The starting design is a nanobody (VHH) that sits against a PKD domain-containing protein from Kineococcus, mainly through its CDR3 loop. All structures and changes in binding described here are predicted by computation, and none has been measured.

Target sequence: MLLPVVTASDLRRLPLSGGLPAVQPGSGRVGINVPVNVYARAEPLTVSATVLGFPVRIRATPVSYTWDFGDGASLGPTRDPGAPYPRMRTTHTYARPGTYAVSLSTTYAGEYSVAGGEWLDIQGTVAVESSPVDLTALAATNVLVAP

Starting design: AVQLQASGGGFVQPGGSLRLSCAASGFTSDNDIDGWFRQAPGKEREFVSAILRSDGSTYYADSVKGRFTISRDNSKNTVYLQMNSLRAEDTATYYCARARKYGGLIVFHPLYYSVWGQGTQVTVSS

Here is the predicted structure of the unmutated complex.
């Protein structure tokens, strides 16, 4: 009897997150030329399953992140998930006023264990896209008192 | 849209029995997986049992094997969980849920299940 092999196709079927992107400031409003902090909150996911009748454990681990800032700029792939303020390790600055959609692609690597055996690597990886987070960039010169 | 309604919970002494029912309304598919999960206060929701619609294959968490039996009545679109030899540690809110099977993969993690019923409380106390 052949033992099952868990594939990247199987890994893709798991309920993997797009990384749960966070942006700061939390208001989603920032001045042009002021850094926006972004970070990911993806966590490993371990599930019990069967594959072709065999009991397996599957473990998906975030291994890289790629940001799309909605203005043509991107950051990554990077292994750094970033951090919340004050440790702003992943930032972006918008040069023009506007509304931008920020999205995150989180790449997962997988491992599996058949019937409590040793953990084996899943060949390949899976990238999962987040829902976008809207940001509004405002002109800095508009600090004047409202008309 | 598919809706699930769990019932049959209650209070029971250790060693007693209960039968939970999960009635489904709406469309069903041979690729559906019907499952039971439970959640005790302060704990994560955990897998109890599942039945595959296509061939009737059943799956059980190790903690309930030999004591719990999952079954289904296709004419009533209802899944049952017969719980025998109940113990204090079986005390939890029980949920029924449904997922789609993809190929040979059947996942027992709650996040895999897209349709959930309301919970029914099972309390085992002397």

Residues are numbered sequentially along each chain, not by an antibody scheme. CDR3 runs alongside a target strand, with binder G104, I106 and F108 forming backbone-to-backbone hydrogen bonds to target L52, T50 and S48, respectively. Binder V107, F108 and H109 also pack along this strand, joined by Y59 from CDR2. Elsewhere, binder Y102 and L105 rest on R13 in a target helix, and binder L111 meets P15 in a target loop.

Problem: Binder H109, in CDR3, lies against the target's strand residues L45 and V47. What does the swap H109D do?

Solution: The variant is expected to be a much weaker binder, and the starting design is kept. The model finds no reliable pose, so there are no new contacts to read. Aspartate probably pays a high price for shedding water beside these hydrophobic side chains.

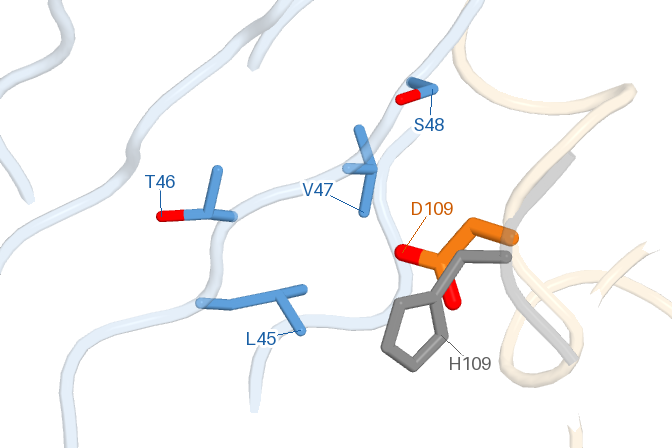
H109D laid onto the earlier pose, with the old side chain in gray, the new one in orange and target L45, T46, V47 and S48 in blue. Here and below, any dashes link polar atoms that lie close in one sampled model; a bond that most other predictions lack is treated as absent in the text.

Problem: H109M replaces the same histidine, beside target L45 and V47, with a flexible, nonpolar side chain. How does it fare?

Solution: By the model, this variant is far less likely to bind, so histidine stays. Again the nanobody cannot be placed with confidence. Hydrophobicity alone seems insufficient here, and the flat ring that both aspartate and methionine lack may be what fits.

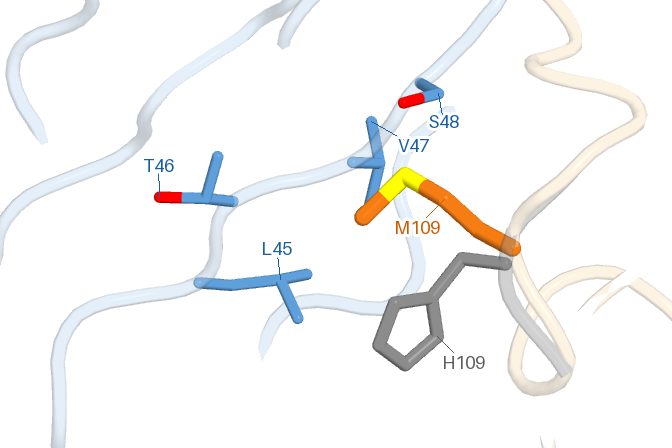
H109M laid onto the earlier pose, beside target L45, T46, V47 and S48.

Problem: In CDR2, binder Y59 rests on target T50. What follows from Y59Q?

Solution: The modelled interface deteriorates sharply, and the swap is dropped. No dependable pose emerges. Glutamine can form hydrogen bonds as tyrosine can, but it lacks the broad aromatic face that probably covers the target's threonine.

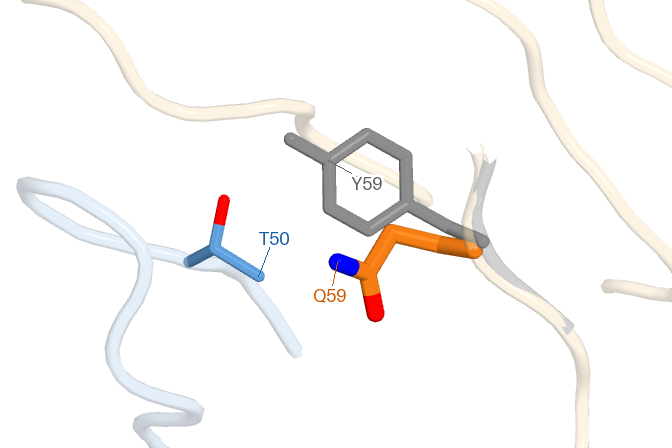
Y59Q superimposed on the earlier pose, with target T50.

Problem: Binder G104, in CDR3, shares a backbone hydrogen bond with target L52. What happens when G104S gives it a small polar side chain?

Solution: The modelled interface improves greatly, making this the best design so far. S104 hydrogen-bonds to the backbone of target L52 and also packs against that residue. Serine appears small enough to fit while adding contact that glycine cannot offer, and it may also make the loop less floppy. G104S is carried forward.

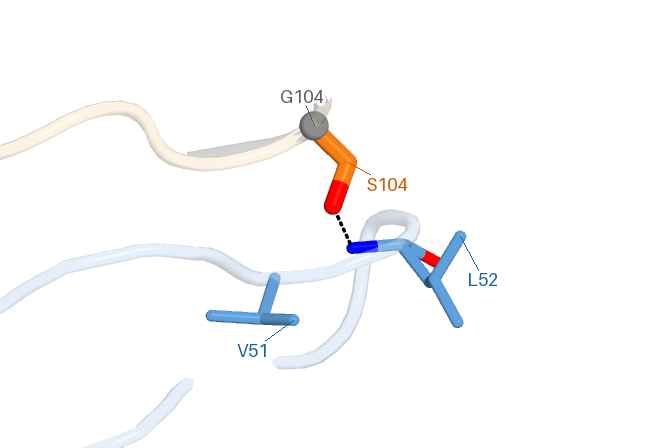
G104S beside target V51 and L52.

Problem: Binder V107 sits against target V47, within the stretch of CDR3 that pairs with the strand. How does V107H compare with the best design so far?

Solution: A much weaker binder is expected, and valine is retained. The variant has no trustworthy pose. A larger, more polar ring probably suits this close contact between valines poorly.

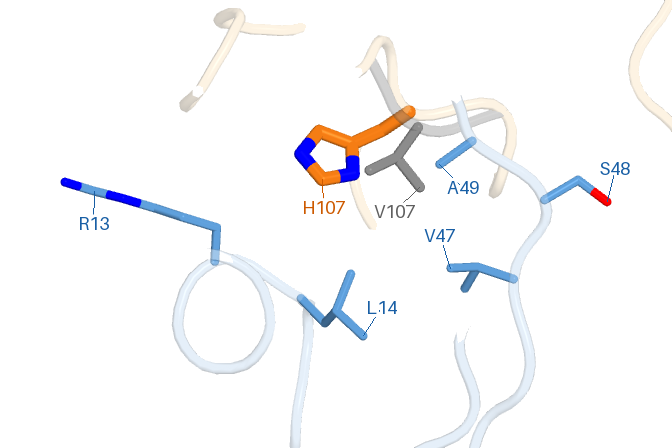
V107H laid onto the earlier pose, among target R13, L14, V47, S48 and A49.

Problem: V107L keeps the binder side chain facing target V47 hydrophobic and lengthens it by a carbon. What is the result?

Solution: This variant too is far less likely to bind, by the model, and it is set aside without a convincing pose. Taken with the histidine result, this suggests that size and shape matter here. Valine is compact and branches at its beta carbon, which favors an extended backbone, and neither replacement shares those traits.

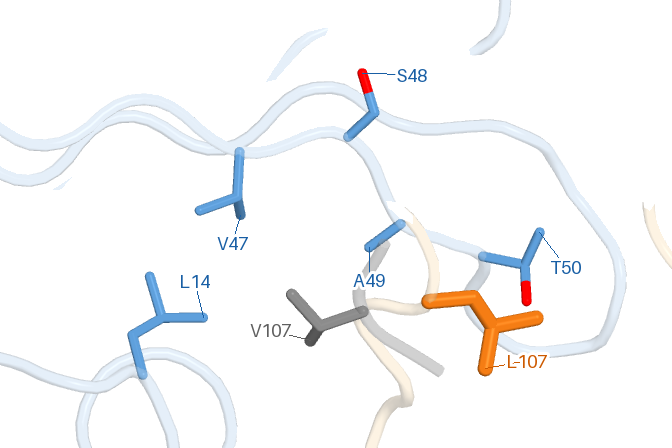
V107L laid onto the earlier pose, among target L14, V47, S48, A49 and T50.

Problem: Binder Y112, further along CDR3, only grazes target R13 and P15. What does Y112W do?

Solution: The variant is expected to be a stronger binder and becomes the best design so far, carrying both G104S and Y112W. W112 forms a hydrogen bond to the backbone of target R13. The larger indole ring plausibly brings its NH within reach of the carbonyl, turning a marginal contact into a specific one.

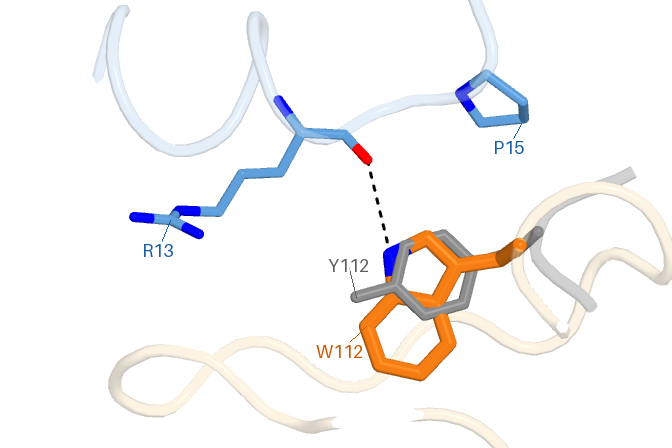
Y112W with target R13 and P15.

Problem: Binder S114, near the end of CDR3, has no lasting contact with the target. What is the effect of S114D?

Solution: By the model, the variant is less likely to bind, so serine remains. D114 makes no lasting contact either, and the contacts do not explain the loss. An effect of the added charge on the loop's shape is one possibility.

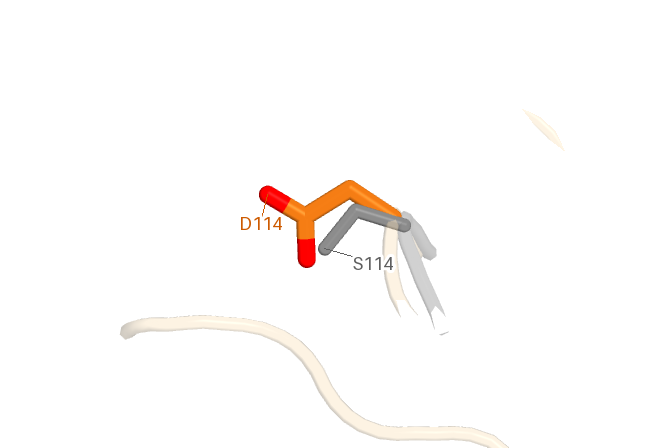
S114D, with no target residue near enough to be drawn.

Problem: In the best design so far, binder H109 lies against target V47. How does H109D fare with S104 and W112 in place?

Solution: The modelled interface deteriorates severely, leaving no reliable pose, and histidine is kept. The gains elsewhere do not rescue this swap, presumably because it still trades a ring for a charge beside a nonpolar surface.

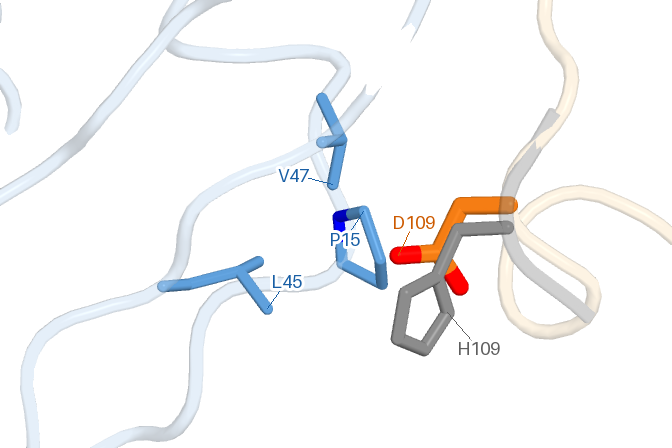
H109D superimposed on the earlier pose, near target P15, L45 and V47.

Problem: Binder F108 bonds backbone to backbone with target S48 and spreads across target S48, A49 and T50. What comes of F108L?

Solution: The swap is expected to give a much weaker binder and is not kept. The model cannot settle on a pose. Leucine is also hydrophobic, but it probably cannot cover this stretch of strand as a flat phenyl ring does.

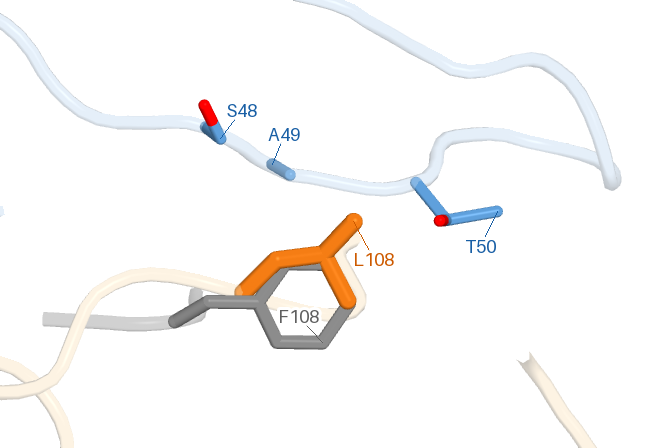
F108L beside target S48, A49 and T50.

Problem: Binder L111, in CDR3, leans on the target's loop residue P15. What happens with L111F?

Solution: Binding is far less likely, by the model, and leucine stays. The variant's placement is too uncertain to show new contacts. Aromatic rings often pack well against proline, but this site may lack room for a larger, more rigid side chain.

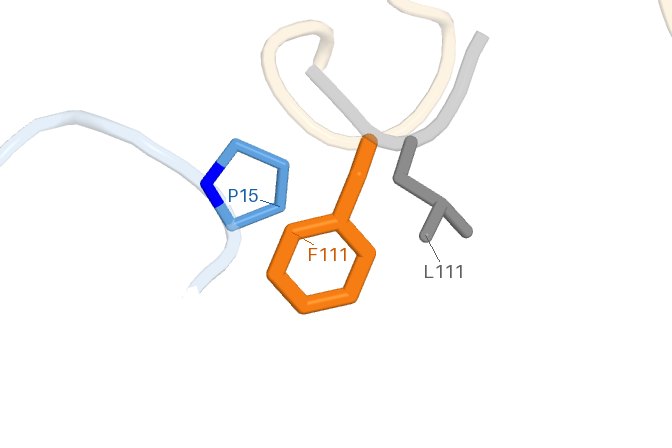
L111F next to target P15.

Problem: Binder S104 packs against target L52 and hydrogen-bonds to its backbone. What does S104L change?

Solution: The modelled interface deteriorates markedly, so serine is retained. L104 still touches target L52, and binder I106 gains packing on target T50, but the hydrogen bond to L52 is gone. Glycine and serine both allow a bond to that backbone, which suggests that leucine's bulk disturbs it and that nonpolar contact cannot compensate.

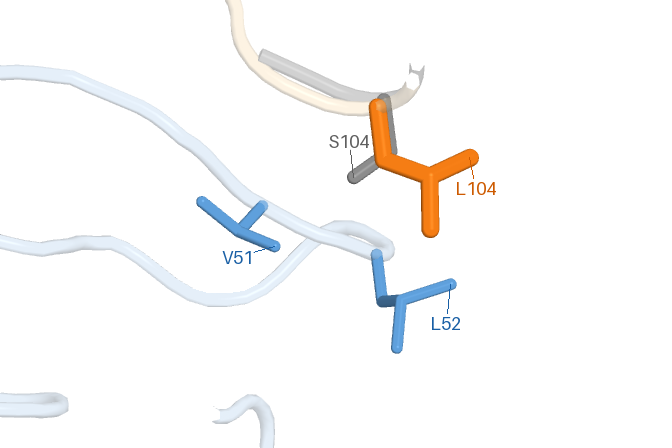
S104L with target V51 and L52.

Problem: Binder I106 pairs its backbone with that of target T50. How does its isomer perform in the swap I106L?

Solution: The variant is expected to be a weaker binder, and isoleucine stays. L106 keeps the bond to target T50, but the contacts of binder S104 shift. It gains packing on target V51 and exchanges its earlier hydrogen bond to target L52 for one between the backbones. Losing the beta branch may alter how this segment lies along the strand.

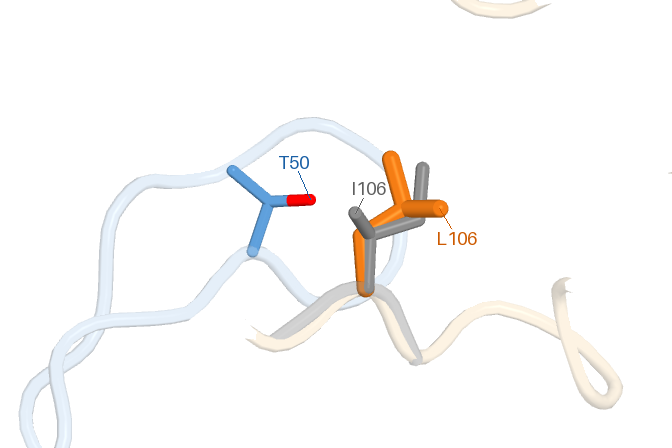
I106L beside target T50.

Problem: I106N puts a polar side chain on the same binder residue, whose backbone bonds to target T50. What is the outcome?

Solution: By the model, the variant is much less likely to bind, and it is discarded. No credible pose is found. Asparagine lacks the beta branch, as leucine does, and also gives up hydrophobic character, which may explain the larger loss.

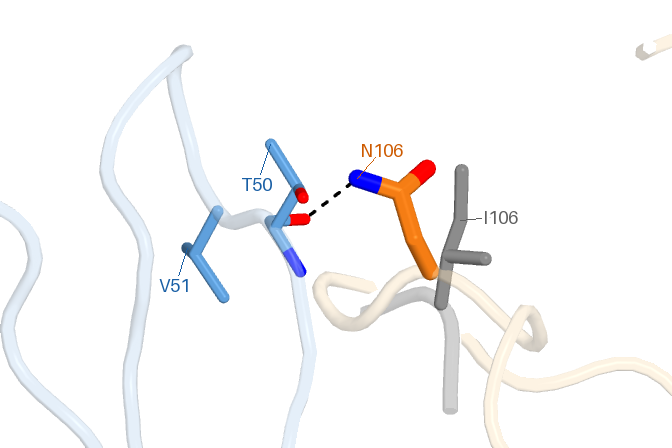
I106N with target T50 and V51.

Problem: Binder K101, early in CDR3, makes no persistent contact with the target. What does K101V do?

Solution: This variant is more likely to bind, by the model, and the swap is kept. V101 has no persistent target contact either, so the contacts leave the gain unexplained. Replacing a long, charged side chain with a compact one might help the loop hold its shape.

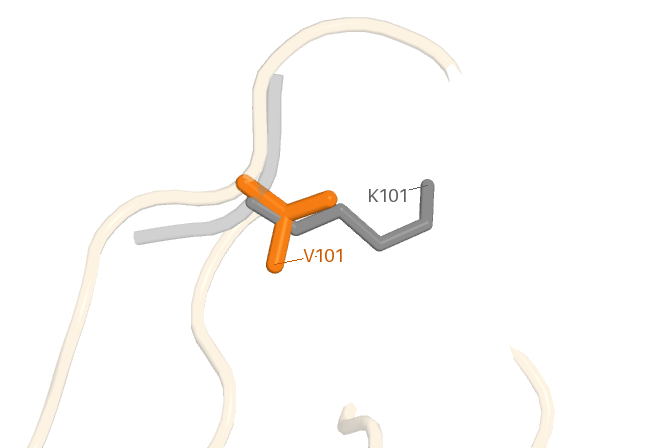
K101V, with no target residue close enough to be shown.

The best design overall combines K101V, G104S and Y112W. It is expected to be a much stronger binder than the starting design, and its interface is predicted with confidence.

Final design: AVQLQASGGGFVQPGGSLRLSCAASGFTSDNDIDGWFRQAPGKEREFVSAILRSDGSTYYADSVKGRFTISRDNSKNTVYLQMNSLRAEDTATYYCARARVYGSLIVFHPLWYSVWGQGTQVTVSS

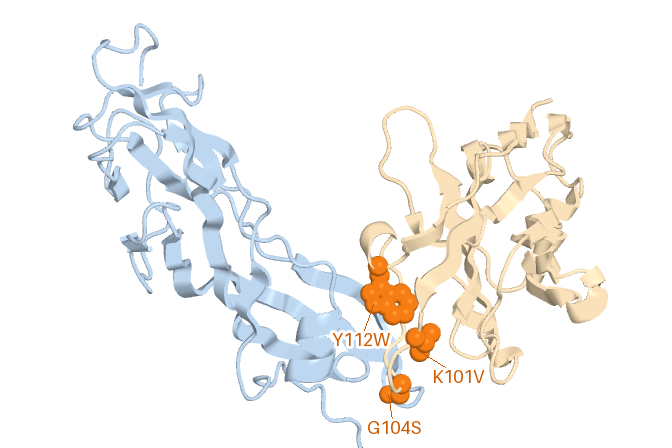
The whole final complex, with the target in pale blue, the binder in pale orange and the side chains that differ from the start as orange spheres.

Against this target, the predictions favor a CDR3 that pairs with the target's strand, bonding through the backbones of binder I106 and F108 to target T50 and S48. Along that stretch they prefer beta-branched hydrophobic residues at binder 106 and 107. They also prefer rings at binder F108 over target S48 to T50, binder H109 on target V47 and binder Y59 on target T50.

On either side of that stretch, the predictions reward hydrogen bonds to the target's backbone, from a small serine at binder 104 to L52 and from tryptophan at binder 112 to R13. Leucine suits binder 111 against target P15. Binder Y102 rests on target R13 and binder L105 on target D10 and R13, though no variant tests either position. Away from direct contact, valine is preferred to lysine at binder 101, and serine to aspartate at 114.

The swaps to avoid, by the model, put charge or polarity on the hydrophobic parts of the strand contact, remove the rings that lie there, or add bulk at binder 107 and 111 or a residue as large as leucine at 104. Even swaps between similar hydrophobic residues are predicted to weaken binding, so side-chain shape appears to matter alongside chemistry.